Client: My target is a peptidoglycan endopeptidase from Sphingorhabdus, and the site is a patch of strand, helix and neighboring loops. The binder is a nanobody.

Target sequence: MTADLIAFRANAQLNTPFRFRGRTPGVALDCVGLVLTALGPIAETTVDCPSYSLRGDFRSVILSCFGKLPFLLLHEGETGCDGDIILAAAGPSQLHLMVAANSGWVHAHAGLGRVVFTPIWPGWPIIHRWRFIGD

Starting nanobody: QVKLQESGGGLVQPGESLTLSCAVSVRISDILQMGWYRQAPGKQREMVASISSGGRAYYLDSVKGRFTVSRDNTKNTVKLQMNSLKPEDTAIYYCNAFVEEGETIHSYWGQGTQVTVSS

Predicted starting complex, target first:
């Protein structure tokens, strides 16, 4: 499974409605649901990503899920690639997952109510960046 | 507080080998990923090799087949075996660790060790 497929699956979800805890591609997704959709069979066969709270355990749940997958952790200054998964601080106590695709980012946007493409990085501090290195 | 200490750098001739070692002050089981970065004069720091807690390794294309990263859980170290060294491998090599602490991941760096491959 290549990084190109991750970016392709994420891009295929553009305009899918946003819903908190949405996990149904084409119907409703949140930011975690989008990433799980982009991972495809990898997420379905090797990772059981538990429910999360918006309060304080979001980060630890994401770290536990991704720690079981063949991801490489990267620093903010490293060169980006399509298929990279980014955790960013979109505001005070607002964490956001995004997928790099087509020289921009695909993400489930709660405020806009749907999965959107953002061609220019919005300037949010990047907390973590993961790159898939499995086959 | 996590501390990383590199050793094993030095001056060698092309084609020779070196082994870098990095000792870690915390249990290696608490480390999500360890790796080696290098920075040559005038260049940005680049990842050379990385190894996850599960043992999965990643390598920069230019070092694949020549370098091997490994973890030694009993000695709480990570090593980089560097074979067939070339002048372009000359750089300061840094050990790095990603450590999960509470609800976040922190990155820790060693002070660096110089590797010089002369012509």
């Amino acid at each position: 499974m290549t990084a190109d497929l991750i970016a392709f699956r994420a891009n295929a979800q553009l305009n899918t409605p946003f819903r908190f805890r949405g996990r149904t591609p084409g119907v409703a997704l949140d930011c975690v649901g989008l990433v799980l959709t982009a991972l495809g069979p990898i997420a379905e066969t090797t990772v059981d990503c538990p429910s999360y709270s918006l309060r304080g355990d979001f980060r630890s749940v994401i770290l536990s899920c991704f720690g079981k997958l063949p991801f490489l952790l990267l620093h903010e200054g490293e060169t980006g690639c399509d298929g990279d998964i980014i955790l960013a601080a979109a505001g005070p106590s607002q964490l956001h997952l995004m997928v790099a695709a087509n020289s921009g980012w695909v993400h489930a946007h709660a405020g806009l109510g749907r999965v959107v493409f953002t061609p220019i990085w919005p300037g949010w501090p990047i907390i973590h960046r993961w790159r898939f290195i499995g086959d | 507080q996590v501390k990383l200490q590199e050793s094993g750098g030095g001056l060698v001739q092309p084609g020779e080998s070196l082994t870098l070692s990095c000792a870690v002050s915390v249990r290696i089981s608490d480390i999500l990923q360890m790796g080696w970065y290098r920075q040559a004069p005038g260049k940005q720091r680049e990842m050379v090799a990385s190894i996850s807690s599960g043992g999965r390794a990643y390598y920069l294309d230019s070092v694949k087949g020549r370098f091997t990263v490994s973890r030694d859980n009993t000695k709480n170290t990570v090593k980089l075996q560097m074979n067939s060294l070339k002048p372009e491998d000359t750089a300061i090599y840094y050990c790095n660790a990603f450590v999960e602490e509470g609800e976040t991941i922190h990155s820790y760096w060693g002070q660096g060790t110089q590797v010089t491959v002369s012509s």

How do they fit together?

Consultant: All structures and binding outcomes here come from computed models and their scores, not from measurement. Numbering is sequential along each chain, with no antibody scheme.

The nanobody's CDR1 lies against target strand residues L72 and L73, while CDR2 reaches target P70, L72 and I133. CDR3 stretches from R59 and L63 on the target helix to loop residue H75, which the nanobody's framework residues Y37 and W109 also contact. This design is our reference until a trial outranks it.

Client: What does the substitution T104D do?

Consultant: It ranks about level, so the reference stays. In CDR3, T104 hydrogen-bonds to target R59, and aspartate turns that into a salt bridge. The cost of stripping water from the charges may cancel the added attraction.

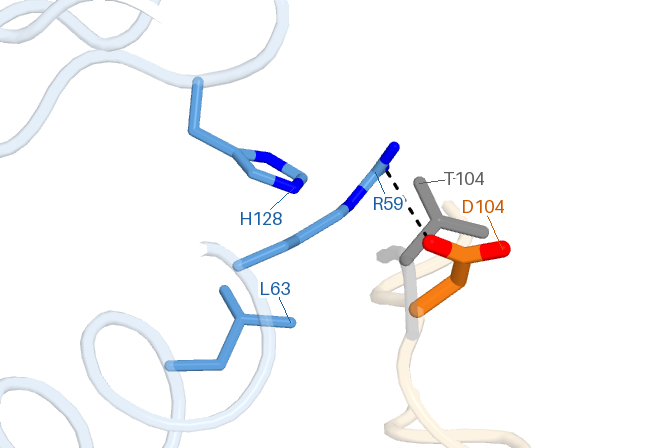
T104D beside target R59, L63 and H128, with the old side chain gray, the new one orange and target residues blue. Here and below, any dashes link polar atoms that lie close in one sampled model; some don't hold up in repeat predictions, and the text doesn't count them.

Client: What about L32G+Y58H+N96Y?

Consultant: It ranks far lower and is dropped. In the reference, binder L32 rests on target L73, binder Y58 on target L72 and I133, and binder N96 hydrogen-bonds to target H75. The variant cannot be placed reliably. Tyrosine may be too bulky at 96, but the three effects cannot be separated.

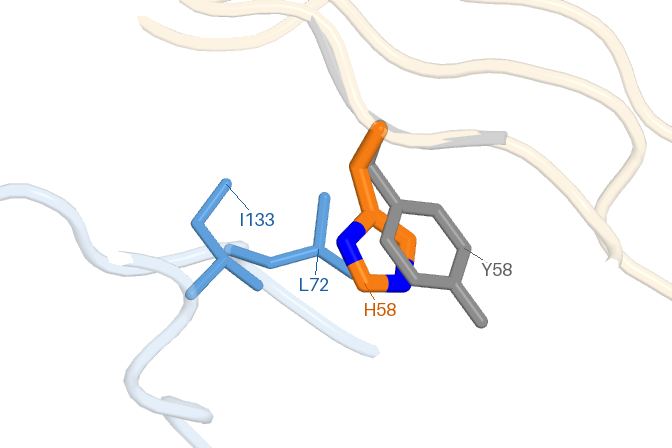
Y58H near target L72 and I133, with the variant laid onto the reference pose.

Client: And L32E+R56Y?

Consultant: This pair is predicted to boost binding and becomes the reference. In CDR1, E32 keeps the packing on target L73 and adds a hydrogen bond to the backbone of target G67. In CDR2, R56 lies against target P70 and I133, whereas Y56 covers L69 and P70. An aromatic ring plausibly suits that nonpolar loop, though either substitution could supply the gain.

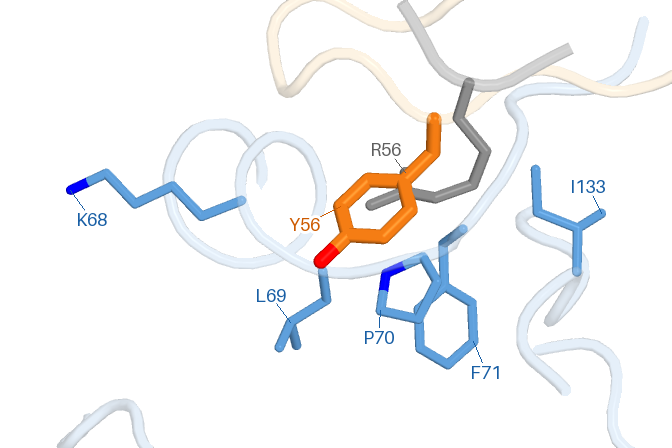
R56Y with target K68, L69, P70, F71 and I133.

Client: How does S50T+S53K+S107W fare?

Consultant: The calculation strongly disfavors it, so all three serines stay. In CDR2, S50 grazes target L72 and S53 grazes target G67, while S107 in CDR3 hydrogen-bonds to target H75. No dependable binding mode emerges for the variant. Tryptophan would remove that bonding hydroxyl and might crowd the histidine, but the other substitutions could also contribute.

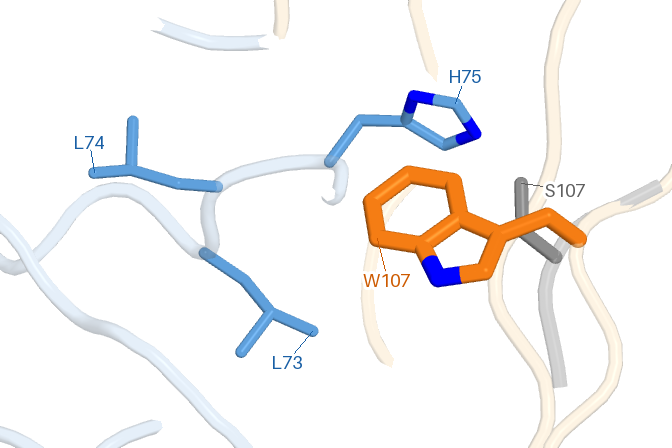
S107W beside target L73, L74 and H75.

Client: What happens with S52T alone?

Consultant: It is superior by the score and joins the reference. This CDR2 residue makes only glancing contacts, with target G67 and F71 as serine and with F71 and L72 as threonine. These hardly explain the gain; perhaps the branched side chain steadies the loop.

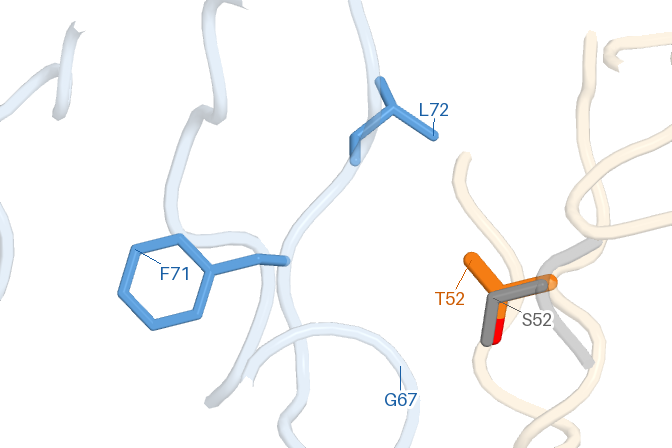
S52T near target G67, F71 and L72.

Client: What about Q33L+N96Q+I105Q?

Consultant: It is far inferior by the score and is discarded. Binder Q33, in CDR1, packs against target L72 and L73 and hydrogen-bonds to the L73 backbone. In CDR3, N96 bonds to target H75, and I105 nestles against target L63, L73 and H128. The variant's placement is uncertain, and each change could hurt: leucine cannot make a side-chain hydrogen bond, and glutamine lengthens 96 and makes 105 polar.

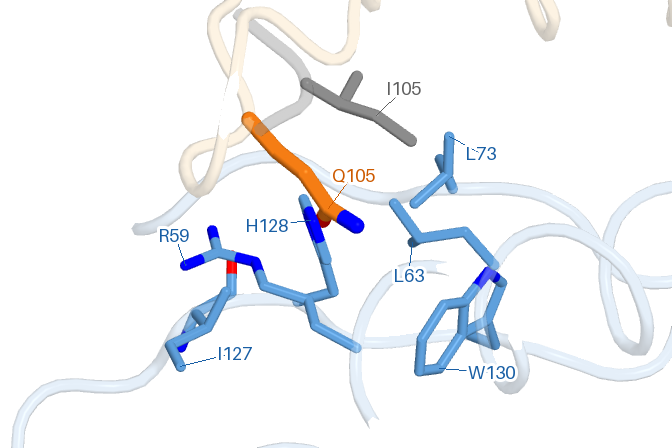
I105Q laid onto the reference pose, with target residues including L63, L73 and H128.

Client: And Q33L+S50T?

Consultant: This also ranks far lower, leaving the reference as it is. The model gives no trustworthy complex. Losing the bond from binder Q33 to the target L73 backbone is a plausible cause. However, S50T adds bulk beside target L72, and neither substitution is seen alone.

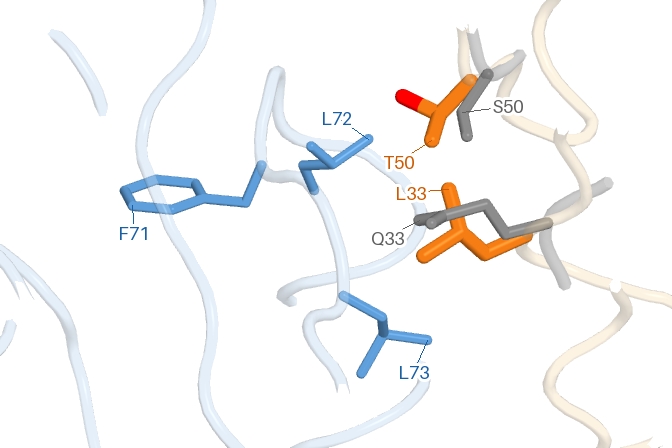
Q33L+S50T laid onto the reference pose, beside target F71, L72 and L73.

Client: What does F98W+E100W+I105V do?

Consultant: It is predicted to bind more tightly, and all three CDR3 substitutions enter the reference. W98 keeps phenylalanine's contacts with target L73 and H75. Where E100 only skims target L63, W100 lies against both S60 and L63. The smaller V105 retains target L63 but gives up L73 and H128.

Elsewhere, binder E103 gains packing and a backbone-to-backbone hydrogen bond with target S60, and binder Y37 gains packing on target E78. CDR3 appears to settle more closely on the helix, though no single substitution can take the credit.

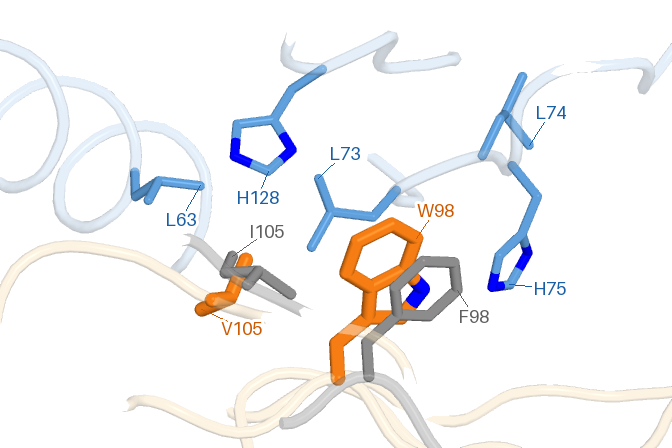
F98W+I105V with target L63, L73, L74, H75 and H128.

Client: How about E32H+S53Y+W98T?

Consultant: It is predicted to diminish binding sharply and is not kept. Binder E32 by now only brushes target L63, G67 and L73, as does histidine. Binder Y53 gains packing on target G67 and K68, and binder W100 on target S64. But T98 scarcely reaches target L73 and H75, which tryptophan covers.

Binder S107 also loses its bond to target H75, and binder Y37 and E103 lose packing on target E78 and S60, respectively. My inference is that gains at the rim cannot repay losses at the center.

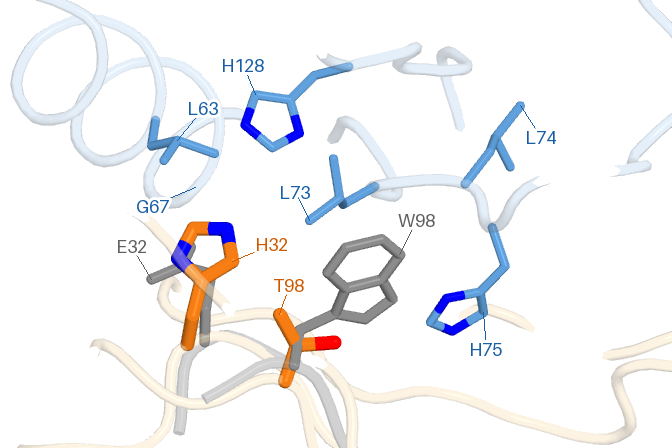
W98T+E32H with target residues including L63, G67, L73 and H75.

Client: What is the effect of Y56N?

Consultant: The variant is predicted to bind much more weakly, so Y56 stays. Tyrosine spans target L69 and P70, while the small, polar asparagine keeps only P70. As a lone substitution, it suggests that broad nonpolar coverage of this loop matters.

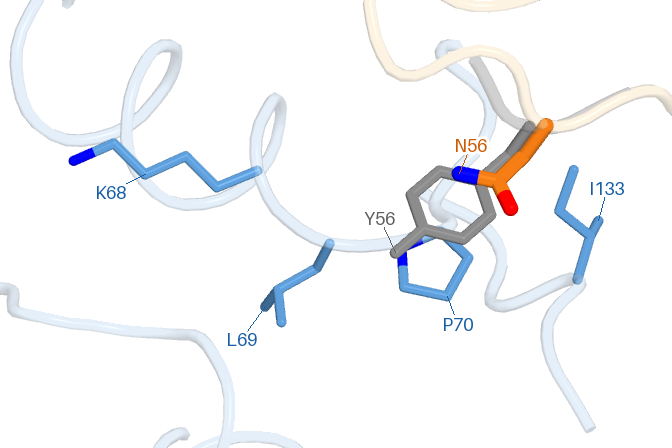
Y56N beside target K68, L69, P70 and I133.

Client: And Y58I?

Consultant: It ranks lower and is set aside. In CDR2, Y58 bridges target L72 and I133, but isoleucine reaches only I133. Binder Y37 also loses its hydrogen bond and packing with target E78. Nonpolar character alone seems insufficient without the ring's reach.

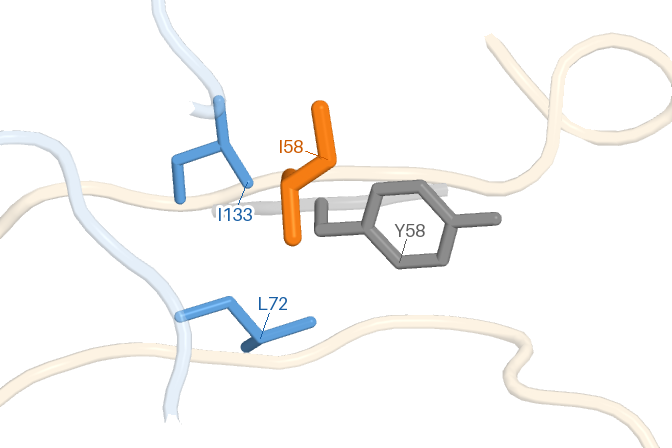
Y58I with target L72 and I133.

Client: What about Y58H+V105P?

Consultant: The pair is inferior by the score, so the reference holds. Binder H58 keeps tyrosine's partners, target L72 and I133. Binder P105 adds target L73 and H128 to valine's L63 contact, and binder W98 gains target H128. However, binder E103 loses its backbone bond to target S60, and binder T104 its packing on target R59. Proline's constrained backbone may shift CDR3 along the helix, although histidine could share the blame.

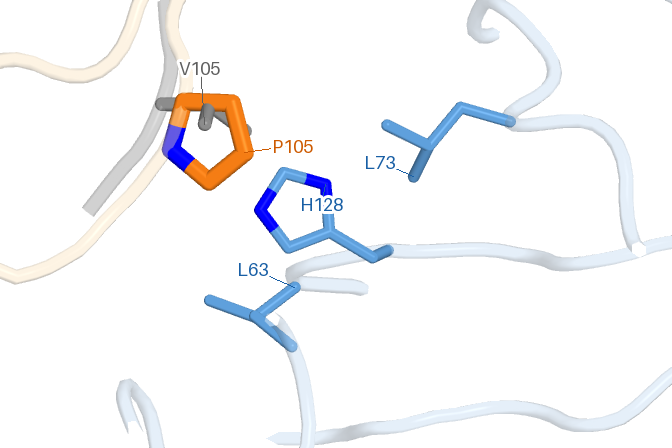
V105P near target L63, L73 and H128.

Client: How does S53T+Y56I compare?

Consultant: It is disfavored by the calculation and is not adopted. Binder position 53 loses its faint contact with target G67, and I56 touches target I133 in place of L69 and P70. This fits a preference for a ring over that loop, though S53T may contribute.

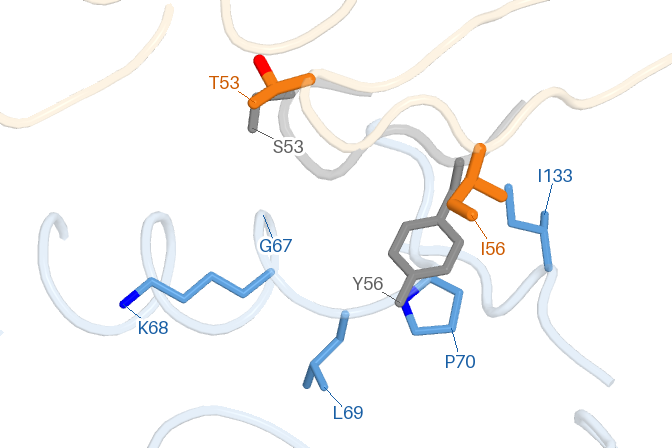
Y56I+S53T with target G67, K68, L69, P70 and I133.

Client: What does Q33W do?

Consultant: It ranks far lower, and Q33 remains. Glutamine packs against target L72 and L73 while bonding to the L73 backbone; with tryptophan, the model finds no convincing arrangement. The spot probably needs a slim, polar side chain that can reach the strand's backbone.

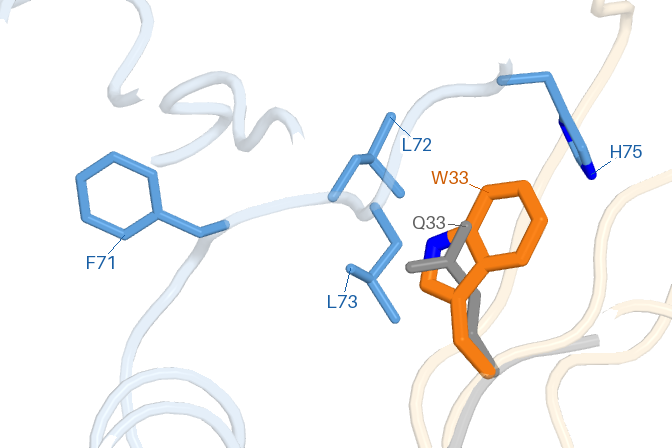
Q33W laid onto the reference pose, beside target F71, L72, L73 and H75.

Client: And Y56W+E103R?

Consultant: Predicted binding is essentially unchanged, so the reference stays. Binder W56 covers target L69 and P70 just as tyrosine does. Binder R103 loses glutamate's packing on target D57 and S60 and its side-chain bond to S60, yet keeps the backbone bond. That backbone contact may be what counts at 103, unless the two substitutions offset each other.

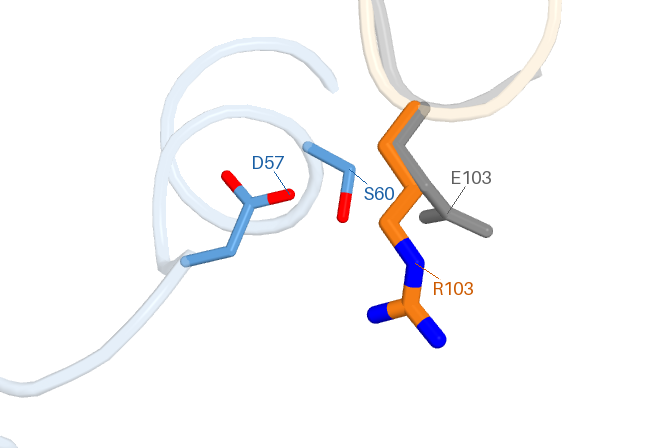
E103R beside target D57 and S60.

Client: What about S53Y+G54D+E103H?

Consultant: The calculation heavily disfavors it, and it is dropped. Binder S53 and G54 sit lightly against target G67, and binder E103 engages target D57 and S60. The variant has no reliable placement, so its contacts offer no explanation. Replacing glycine might strain the CDR2 turn, but that is conjecture.

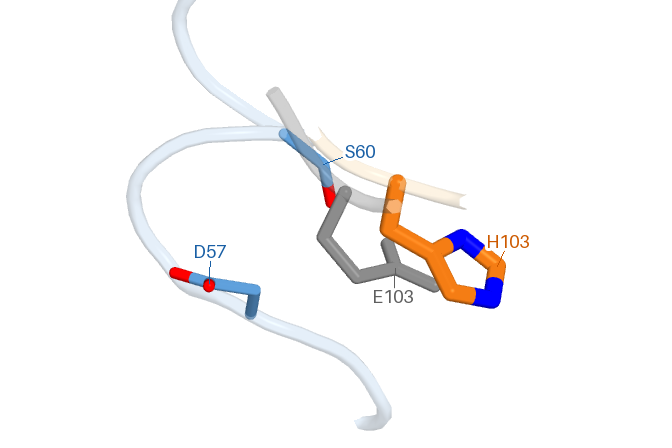
E103H laid onto the reference pose, near target D57 and S60.

Client: How does N96R fare?

Consultant: It is far inferior by the score, so N96 stays. Asparagine hydrogen-bonds to target H75, which binder Y37, W98, S107 and W109 also surround. With arginine, the complex cannot be modelled confidently. A long, charged side chain probably has no room there.

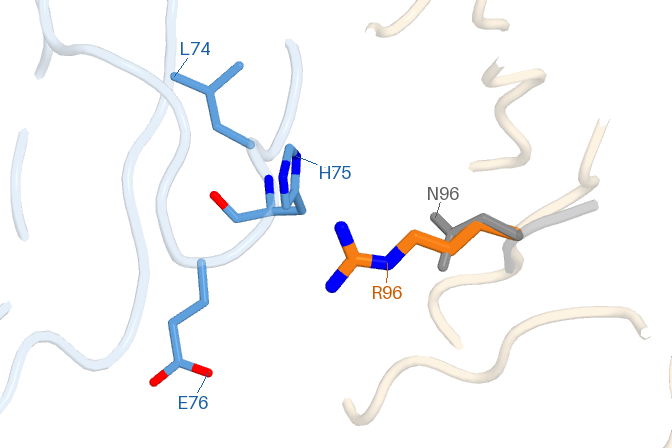
N96R with target L74, H75 and E76.

Client: Which design ranks highest overall?

Consultant: The one carrying L32E+S52T+R56Y+F98W+E100W+I105V. It ranks far higher than the start, and its interface is predicted with confidence.

Final nanobody: QVKLQESGGGLVQPGESLTLSCAVSVRISDIEQMGWYRQAPGKQREMVASITSGGYAYYLDSVKGRFTVSRDNTKNTVKLQMNSLKPEDTAIYYCNAWVWEGETVHSYWGQGTQVTVSS

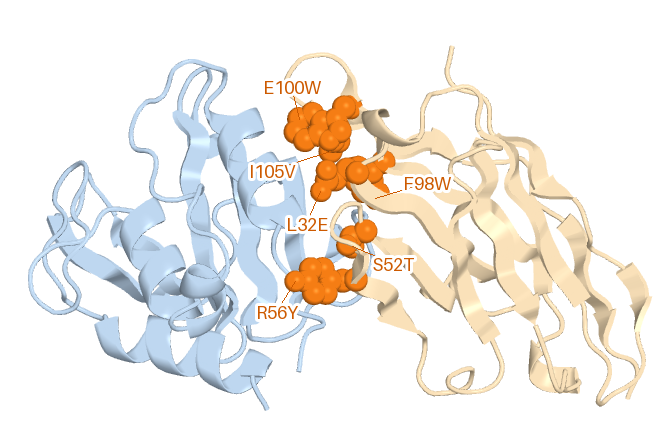
The whole final complex, with the target pale blue, the binder pale orange and side chains that differ from the start as orange spheres.

Client: So what does this target want from a binder?

Consultant: At the center, the predictions favor a precise polar fit: binder Q33 bonding to the target L73 backbone, and binder Y37, N96 and S107 bonding to target H75. Binder M47, W109 and a large aromatic at 98 supply the packing there.

Around that center, they favor rings on nonpolar surfaces: tyrosine or possibly tryptophan at binder 56 over target L69 and P70, and tyrosine at binder 58 across target L72 and I133. Threonine is preferred to serine at binder 52. Binder W98, W100 and V105 are favored as a set, with the CDR3 backbone bonded to target S60, while the side chains at binder 103 and 104 appear more tolerant.

The predictions argue against bulky replacements at binder 33 and 96, and against losing the ring at 56 or 58. Less certainly, since the evidence comes from combined substitutions, they disfavor a small residue at 98, proline at 105 and a large residue at 107.